# An antibody Fv against a DUF1858 domain-containing protein

A helical tyrosine of the target, met by both antibody chains, is the most distinctive residue of this site. The target is a DUF1858 domain-containing protein from unclassified Bacillota, and its sequence here may represent a single domain.

Target sequence: MNTISPEDTIYTICNAYPQVIDLLHDFGFTQIKQPMMIQTVGRYMTLKKGCEMRGFDYEELVRLLTSQGLSMEETI

Starting Fv: VH: EVKLQESGAELVKPGASVKLSCKASGYTFNNNFMDWVKQRPGQGLEWIGNIYPGFDFANYNEKFKNKATLTVDTSSSTAYMQLSSLTSDDSAVYYCARQALQTEDPEIEIMEFWGQGTSVTVSS VL: DIVMTQSQKFMSTSVGDRVSITCKASQNIDNYLSWYQQKPGKSPKPLIYWASNRHTGVPDRFTGSRSGTDFTLTISNVQSEDLADYFCEQGFGSTHTFGAGTKLELK

In silico complex, binder last:
């Protein structure tokens, strides 16, 4: 099982698991495929913060990622 | 030509707040991080945080998260930093700086253009 | 917290010398290391990004290098206009940290 930490940035996640790029895009993060967006904004953005800012359901995103083999670690 | 014009020097009393501005021109304001940096007299540089104006997305050094608030006005291409509950430790020069354009090279991560600095003096 | 240590606060030199300014990261930061030059009363200016790449317009006598978590800015054939403060800065992850700076002076 591939594991993601809640503290991981989008940059870290997408570099470790490139298949997540399409998942996040299709979930609603449509700007993720803009040139250099992952390498710039993505260095500061977490999935939870991104959902908070965009009004997306974070728990739904976590369920989607889990269904694709990427489990979320529990926070401390 | 890229220009970052910072607001003028401030002399303020302890406990007050001050709002500094950084007006940008010569580039697409919305698509580039603006960083804020503190330098006390004769001292080094401290990163306060940055903001991506297109998303109004701010990130803070933990040391400054209860001191500084970063905002933007995209219609005037101006970044702002409010400093609250001022003490003598807040007396410093404050710079705004734009990060380098990340066109097709993710390795370019540097604060490329800097404002001239705003001096803040906190005195009783 | 990533700490950037510039152990040399001051360095004395002469025009024509070669000097090396060091910066050590408290953890692996890959090549996310930049160098800045600051002259008295002026804003910092970019010198080196990605540990070893010169920013546009920077003379080739400035060279950046990395060995693990140890980073070095080397100035060959020092000129009088190179007398300044030099800061390293890490941009790894979601935060930025500067070293305390190294002042390069005439002896």
């Amino acid at each position: 099982m591939n594991t993601i930490s809640p503290e991981d940035t989008i940059y870290t996640i997408c570099n470790a698991y490139p298949q997540v790029i399409d998942l996040l895009h299709d979930f609603g993060f449509t700007q993720i495929k803009q040139p250099m967006m992952i390498q710039t904004v993505g260095r500061y953005m977490t999935l939870k913060k991104g959902c908070e800012m965009r009004g997306f359901d974070y728990e739904e995103l976590v369920r989607l990622l889990t269904s694709q083999g990427l489990s979320m670690e529990e926070t401390i | 030509e890229v220009k970052l014009q910072e607001s003028g020097a401030e002399l303020v009393k302890p406990g007050a707040s001050v709002k500094l501005s950084c007006k940008a021109s010569g580039y697409t304001f919305n698509n580039n991080f603006m960083d804020w940096v503190k330098q006390r007299p004769g001292q080094g540089l401290e990163w306060i945080g940055n903001i991506y104006p297109g998303f109004d997305f701010a990130n803070y050094n933990e040391k400054f998260k209860n001191k500084a608030t970063l905002t933007v006005d995209t219609s005037s291409s101006t970044a702002y930093m409010q400093l609250s509950s001022l003490t003598s430790d807040d007396s410093a020069v404050y710079y705004c700086a734009r990060q380098a354009l990340q066109t097709e090279d993710p390795e370019i991560e540097i604060m490329e253009f800097w404002g001239q600095g705003t001096s803040v003096t906190v005195s009783s | 917290d990533i700490v950037m240590t510039q152990s040399q606060k001051f360095m004395s030199t002469s025009v024509g010398d070669r000097v090396s300014i060091t910066c050590k990261a408290s953890q692996n930061i890959d090549n996310y290391l930049s160098w800045y030059q600051q002259k008295p009363g002026k804003s910092p200016k970019p010198l080196i990004y990605w540990a070893s790449n010169r920013h546009t317009g920077v003379p080739d006598r400035f060279t950046g290098s990395r060995s693990g978590t140890d980073f070095t800015l080397t100035i060959s054939n020092v000129q009088s206009e190179d007398l300044a403060d030099y800061f390293c800065e890490q941009g790894f992850g979601s935060t930025h940290t500067f070293g305390a700076g190294t002042k390069l002076e005439l002896k």

All structures and changes in binding are computed predictions, and none has been checked by experiment. Binder residues carry the prefix H: (heavy chain) or L: (light chain), and target residues have no prefix. Numbering runs sequentially along each chain and follows no antibody scheme. Each trial modifies the best design so far, called the reference, and is compared with it.

In the starting model, Y44 forms hydrogen bonds with H:N50, H:Q99 and L:H96, while H:F33, H:F57, H:N59 and L:S94 pack around it. The heavy-chain aromatics H:F33, H:Y52, H:F55 and H:F57 cover V41, and L:Y32 hydrogen-bonds to Y11 and R43.

## The residues around Y44 and R43

Trial 1 combines H:N50->P and H:N59->K in CDR-H2, and predicted binding is reduced. Both asparagines lie against Y44 in the reference, with H:N50 also hydrogen-bonded to it. The variant cannot be placed reliably on the target, so its contacts are unknown. Proline lacks the amide side chain and lysine adds length and charge, so either could disturb the fit around the tyrosine.

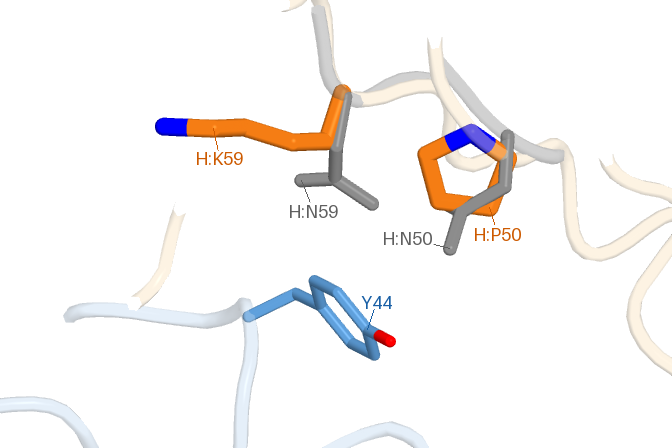
H:N50->P and H:N59->K near Y44, with the variant overlaid on the reference pose, old side chains in gray, new ones in orange and the target in blue. Only one of the repeated predictions is pictured each time, with dashes for its possible hydrogen bonds; the text goes by what most predictions agree on, which may be fewer bonds.

Trial 2, L:G91->I in CDR-L3, ranks higher and becomes the reference. Isoleucine only grazes R43, as glycine does, but L:Y32 now packs against Y11. Replacing a flexible glycine with a branched residue may steady the loop and its neighbors, which would make the benefit indirect.

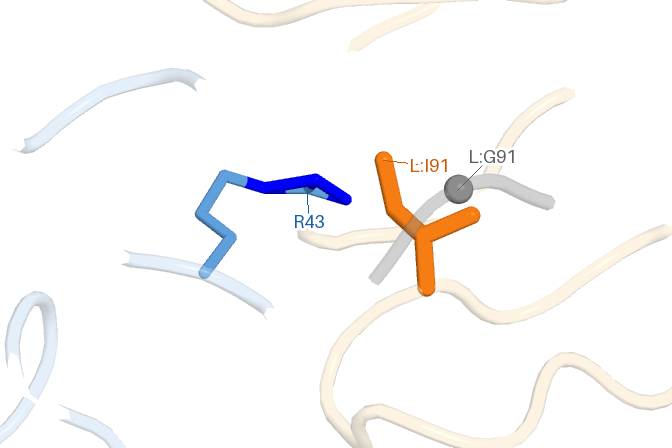
L:G91->I beside target residue R43.

With H:F33->W in CDR-H1 and H:N59->I in CDR-H2, trial 3 ranks far lower. In the reference, H:F33 rests against V41 and Y44, and H:N59 also touches Y44. The model finds no dependable pose for the variant. The larger indole may crowd this spot, or isoleucine may be a poor replacement for the polar amide; the trial cannot distinguish the two.

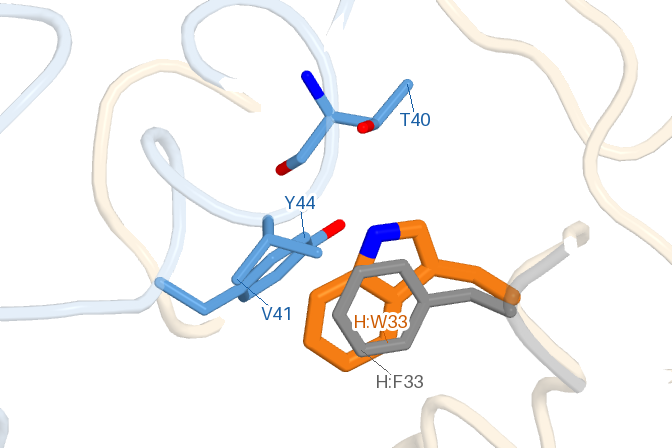
H:F33->W overlaid on the reference pose, with T40, V41 and Y44.

Trial 4 introduces H:Q99->I in CDR-H3 and L:H96->L in CDR-L3, and predicted affinity is lower. L:H96 both packs against Y44 and hydrogen-bonds to it, whereas the leucine merely brushes M36 in an altered pose. Neither H:Q99 in this reference nor its replacement holds a stable target contact. Removing polar groups near the tyrosine plausibly costs the binder an anchor for its orientation.

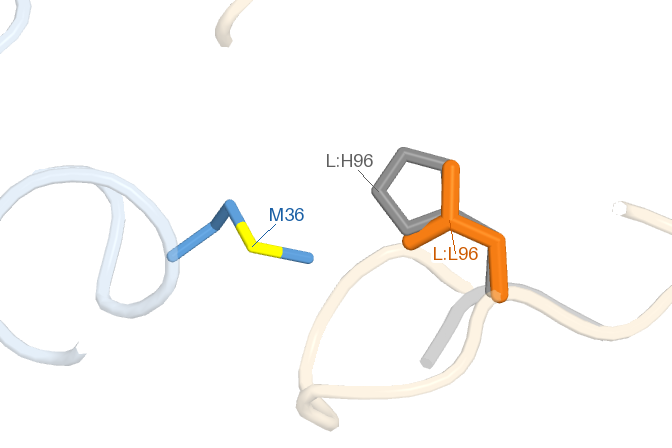
L:H96->L near M36, with the reference binder overlaid on the new pose.

## Outlying positions in CDR-H1 and CDR-H3

In trial 5, H:N32->H in CDR-H1 makes the design much less likely to bind, by the model. The asparagine has no persistent contact with the target, and the variant yields no trustworthy pose. The contacts do not explain this result.

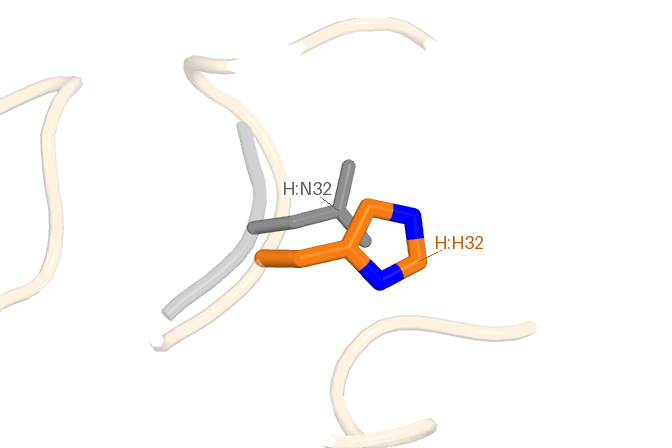
H:N32->H overlaid on the reference pose, with no target residue close enough to draw.

Trial 6 makes the CDR-H3 substitution H:P106->E and ranks lower. Neither side chain engages the target steadily. Elsewhere, H:F55 gains packing against M53, H:L101 meets T40, and H:E109 forms a salt bridge with R43. These additions do not account for the decline, which might instead reflect the loss of proline's restraint on the loop.

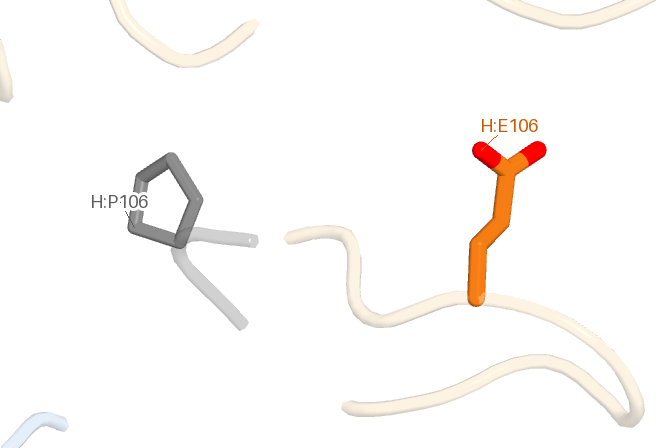
H:P106->E with the reference binder overlaid on the new pose and no target residue within drawing range.

## The patch around V41, M45 and M53

Trial 7 pairs H:F57->Y in CDR-H2 with L:Y32->F in CDR-L1, and predicted binding is greatly reduced. H:F57 lies across V41, Y44, M45, K49 and M53, a largely nonpolar surface, while L:Y32 packs against Y11 and hydrogen-bonds to it. No reliable complex emerges for the variant. One substitution brings a hydroxyl to a greasy patch and the other removes one from a hydrogen-bonding residue, so either could be costly.

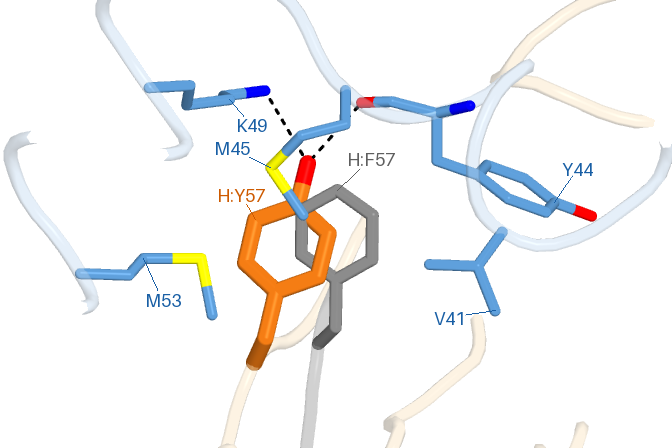
H:F57->Y among V41, Y44, M45, K49 and M53.

For trial 8, H:F57->M with H:Q99->D, predicted affinity is lower. Methionine retains V41, M45, K49 and M53 but loses Y44, and the aspartate, like the glutamine, has no stable target partner. K49 gains hydrogen bonds with H:N59 and the H:A58 backbone, and H:L101 reaches T40. However, H:N50 loses its hydrogen bond to Y44, and L:Y32 no longer packs against Y11. The new contacts apparently do not compensate for a looser hold on these target tyrosines.

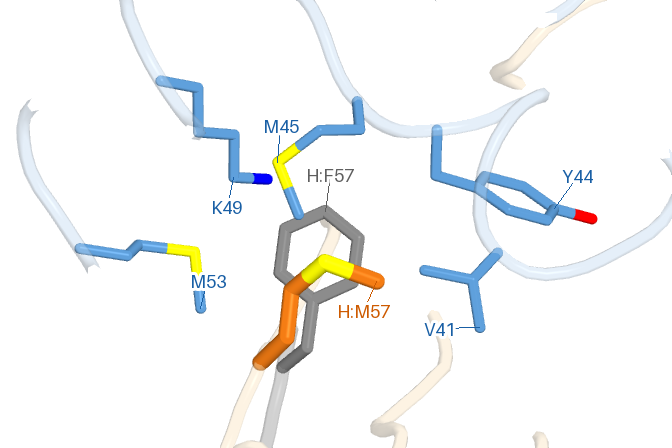
H:F57->M with target residues V41, Y44, M45, K49 and M53.

## CDR-H3 and the stretch from M36 to Y44

Trial 9 places H:Q102->P and H:E109->Y in CDR-H3; predicted binding is improved, and both join L:G91->I in the reference. Neither original residue has a lasting target contact. The proline now nestles against M36, Q39 and T40, and the tyrosine lies against R43. In addition, H:F33 reaches T40 and H:E107 hydrogen-bonds to Y11. Proline may shape the loop while offering a compact nonpolar surface, and aromatic rings generally pack well against arginine, but the contribution of each is unresolved.

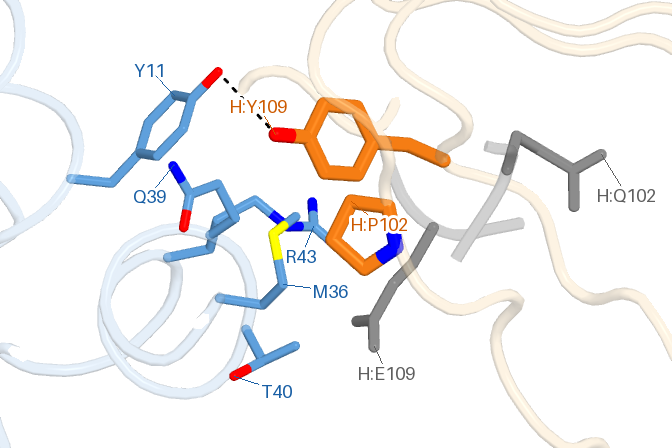
H:Q102->P and H:E109->Y with Y11, M36, Q39, T40 and R43, the earlier binder overlaid on the new pose.

Trial 10, combining H:Q99->Y and H:T103->V in the same loop, ranks far lower. In the current reference H:Q99 hydrogen-bonds to Y44, but the tyrosine replacing it makes no consistent contact. H:T103 and the valine both just skim M36. Packing is also lost between H:F33 and T40, H:N50 and Y44, and H:P102 and Q39. A ring too bulky for the space beside Y44 could explain this, although the valine may contribute.

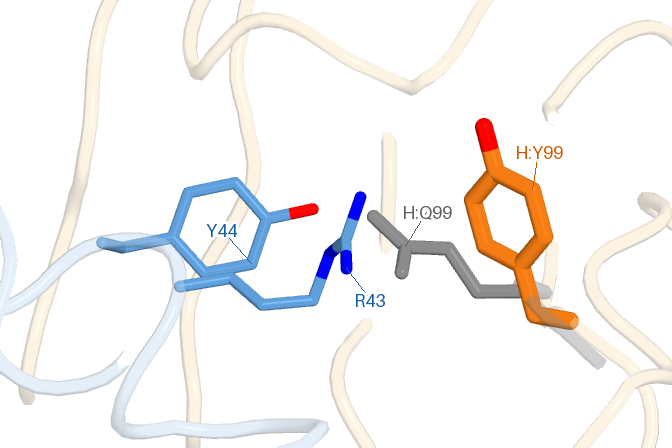
H:Q99->Y near R43 and Y44.

The substitutions in trial 11 are H:Q99->E and H:Y109->L, and by the model this design is less likely to bind. Glutamate keeps the hydrogen bond to Y44 and adds a salt bridge with R43, while leucine still packs against R43. The contacts alone offer no explanation. Partly burying a charge may cost more than the salt bridge returns, or leucine may suit arginine less well than a ring does.

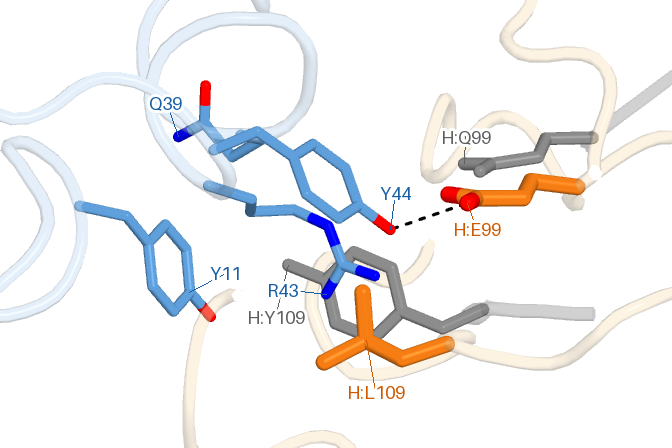
H:Y109->L and H:Q99->E with Y11, Q39, R43 and Y44.

Trial 12 makes the single substitution H:P102->I, and predicted affinity is much lower. Isoleucine keeps none of proline's packing against M36, Q39 and T40. H:E107 gains contact with Q39 but loses its hydrogen bond to Y11, and L:Y32 loses both its bond and its packing there. Since neither glutamine nor isoleucine engages the target from this position, proline's backbone geometry probably matters more than nonpolar character alone.

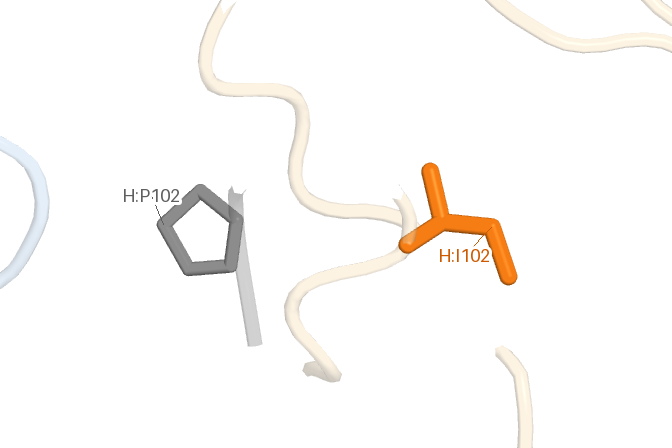
H:P102->I with the reference binder overlaid on the new pose and no target residue near enough to show.

## The aromatic face of CDR-H1 and CDR-H2

In trial 13, H:F33->N together with H:N59->D sharply reduces predicted binding. In the reference, H:F33 spans T40, V41 and Y44, and H:N59 flanks Y44. The variant's placement is too uncertain to assign contacts. Asparagine offers far less nonpolar surface than phenylalanine, and aspartate would put a charge beside the tyrosine ring; either could be responsible.

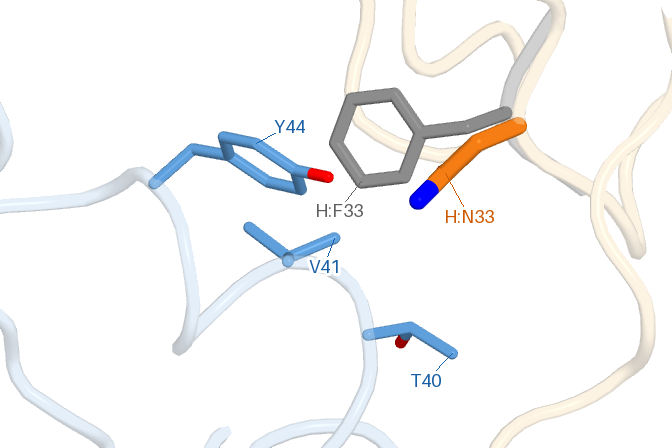
H:F33->N overlaid on the reference pose, with T40, V41 and Y44.

Trial 14 applies H:F57->Y on its own and ranks far lower. The tyrosine preserves packing against V41, M45 and M53, but exchanges packing against Y44 for a hydrogen bond to that residue's backbone. The added hydroxyl is thus enough for a large predicted loss here, without the light-chain change of trial 7. Methionine also gives up Y44 packing, which suggests that this contact is part of phenylalanine's advantage.

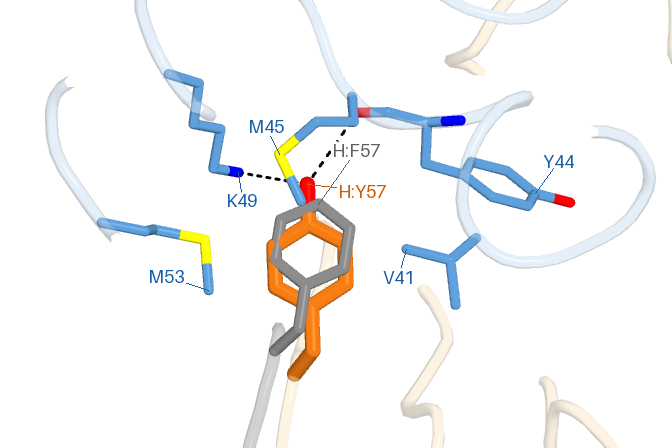
H:F57->Y beside V41, Y44, M45, K49 and M53.

Trial 15 combines H:N32->H in CDR-H1 with H:F55->L in CDR-H2; the design ranks higher and becomes the reference. Neither H:N32 nor the histidine contacts the target steadily. H:F55 touches Q31, M37 and V41, whereas leucine retains only V41. Elsewhere, H:L101 gains packing against M36 and H:E107 loses its hydrogen bond to Y11, so the contacts give no clear reason for the gain. The contrast with trial 5 could reflect the leucine or the CDR-H3 substitutions adopted in between, and no variant tests the leucine alone.

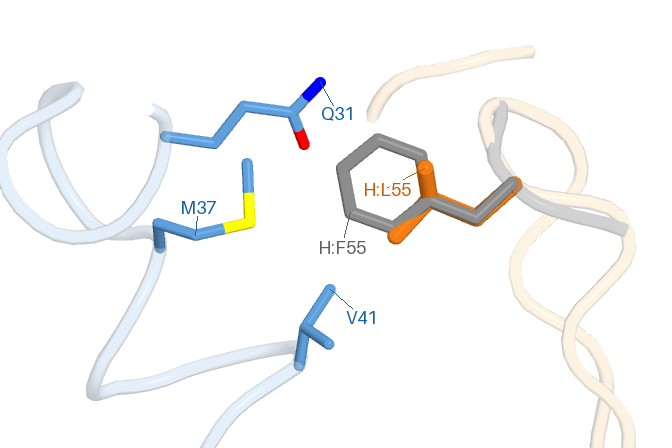
H:F55->L with Q31, M37 and V41.

## The complete interface

The best design overall is that of trial 15, carrying H:N32->H, H:F55->L, H:Q102->P, H:E109->Y and L:G91->I. It ranks far higher than the starting Fv, and its interface is predicted with moderate confidence.

Final Fv: VH: EVKLQESGAELVKPGASVKLSCKASGYTFNNHFMDWVKQRPGQGLEWIGNIYPGLDFANYNEKFKNKATLTVDTSSSTAYMQLSSLTSDDSAVYYCARQALPTEDPEIYIMEFWGQGTSVTVSS VL: DIVMTQSQKFMSTSVGDRVSITCKASQNIDNYLSWYQQKPGKSPKPLIYWASNRHTGVPDRFTGSRSGTDFTLTISNVQSEDLADYFCEQIFGSTHTFGAGTKLELK

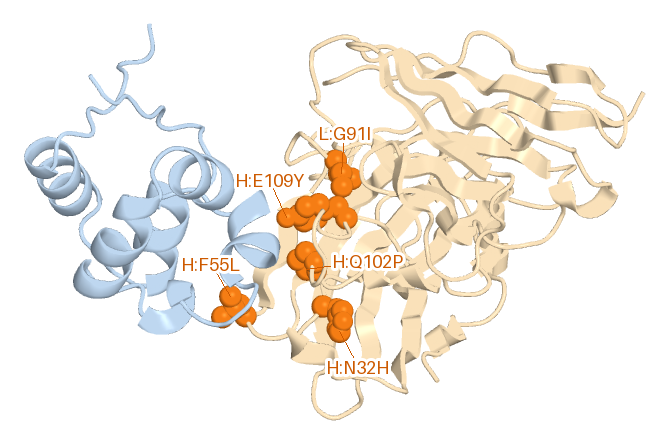
The whole final complex, with the target in pale blue, the binder in pale orange and side chains that differ from the start as orange spheres.

The predictions favor a binder that encloses Y44 with both polar and nonpolar groups. Neutral hydrogen-bonding side chains suit H:N50, H:Q99 and L:H96, with a small amide at H:N59 alongside. Phenyl rings at H:F33 and H:F57 link Y44 to V41, and the latter extends over M45, K49 and M53. H:Y52 and H:L55 complete the cover of V41.

Along the neighboring surface, the predictions favor a rigid H:P102 against Q39 and T40, a nonpolar H:L101 against M36, and an aromatic H:Y109 against R43. The tyrosines H:Y109 and L:Y32 hydrogen-bond to Y11, while L:I91 and L:S94 hold R43 through hydrogen bonds involving backbone atoms.

The clearest changes to avoid, each tested singly, are a hydroxyl on H:F57, isoleucine in place of H:P102 and, less severely, glutamate in place of H:P106. H:N32->H depends on context and ranks far lower when tried alone. Every variant altering H:F33, H:N50, H:N59, H:Q99 or L:H96 also ranks lower, although these changes always come in pairs. New salt bridges to R43 appear only in lower-ranking designs, so the predictions favor preserving the fit around Y44 and the shape of CDR-H3 over adding charge pairs.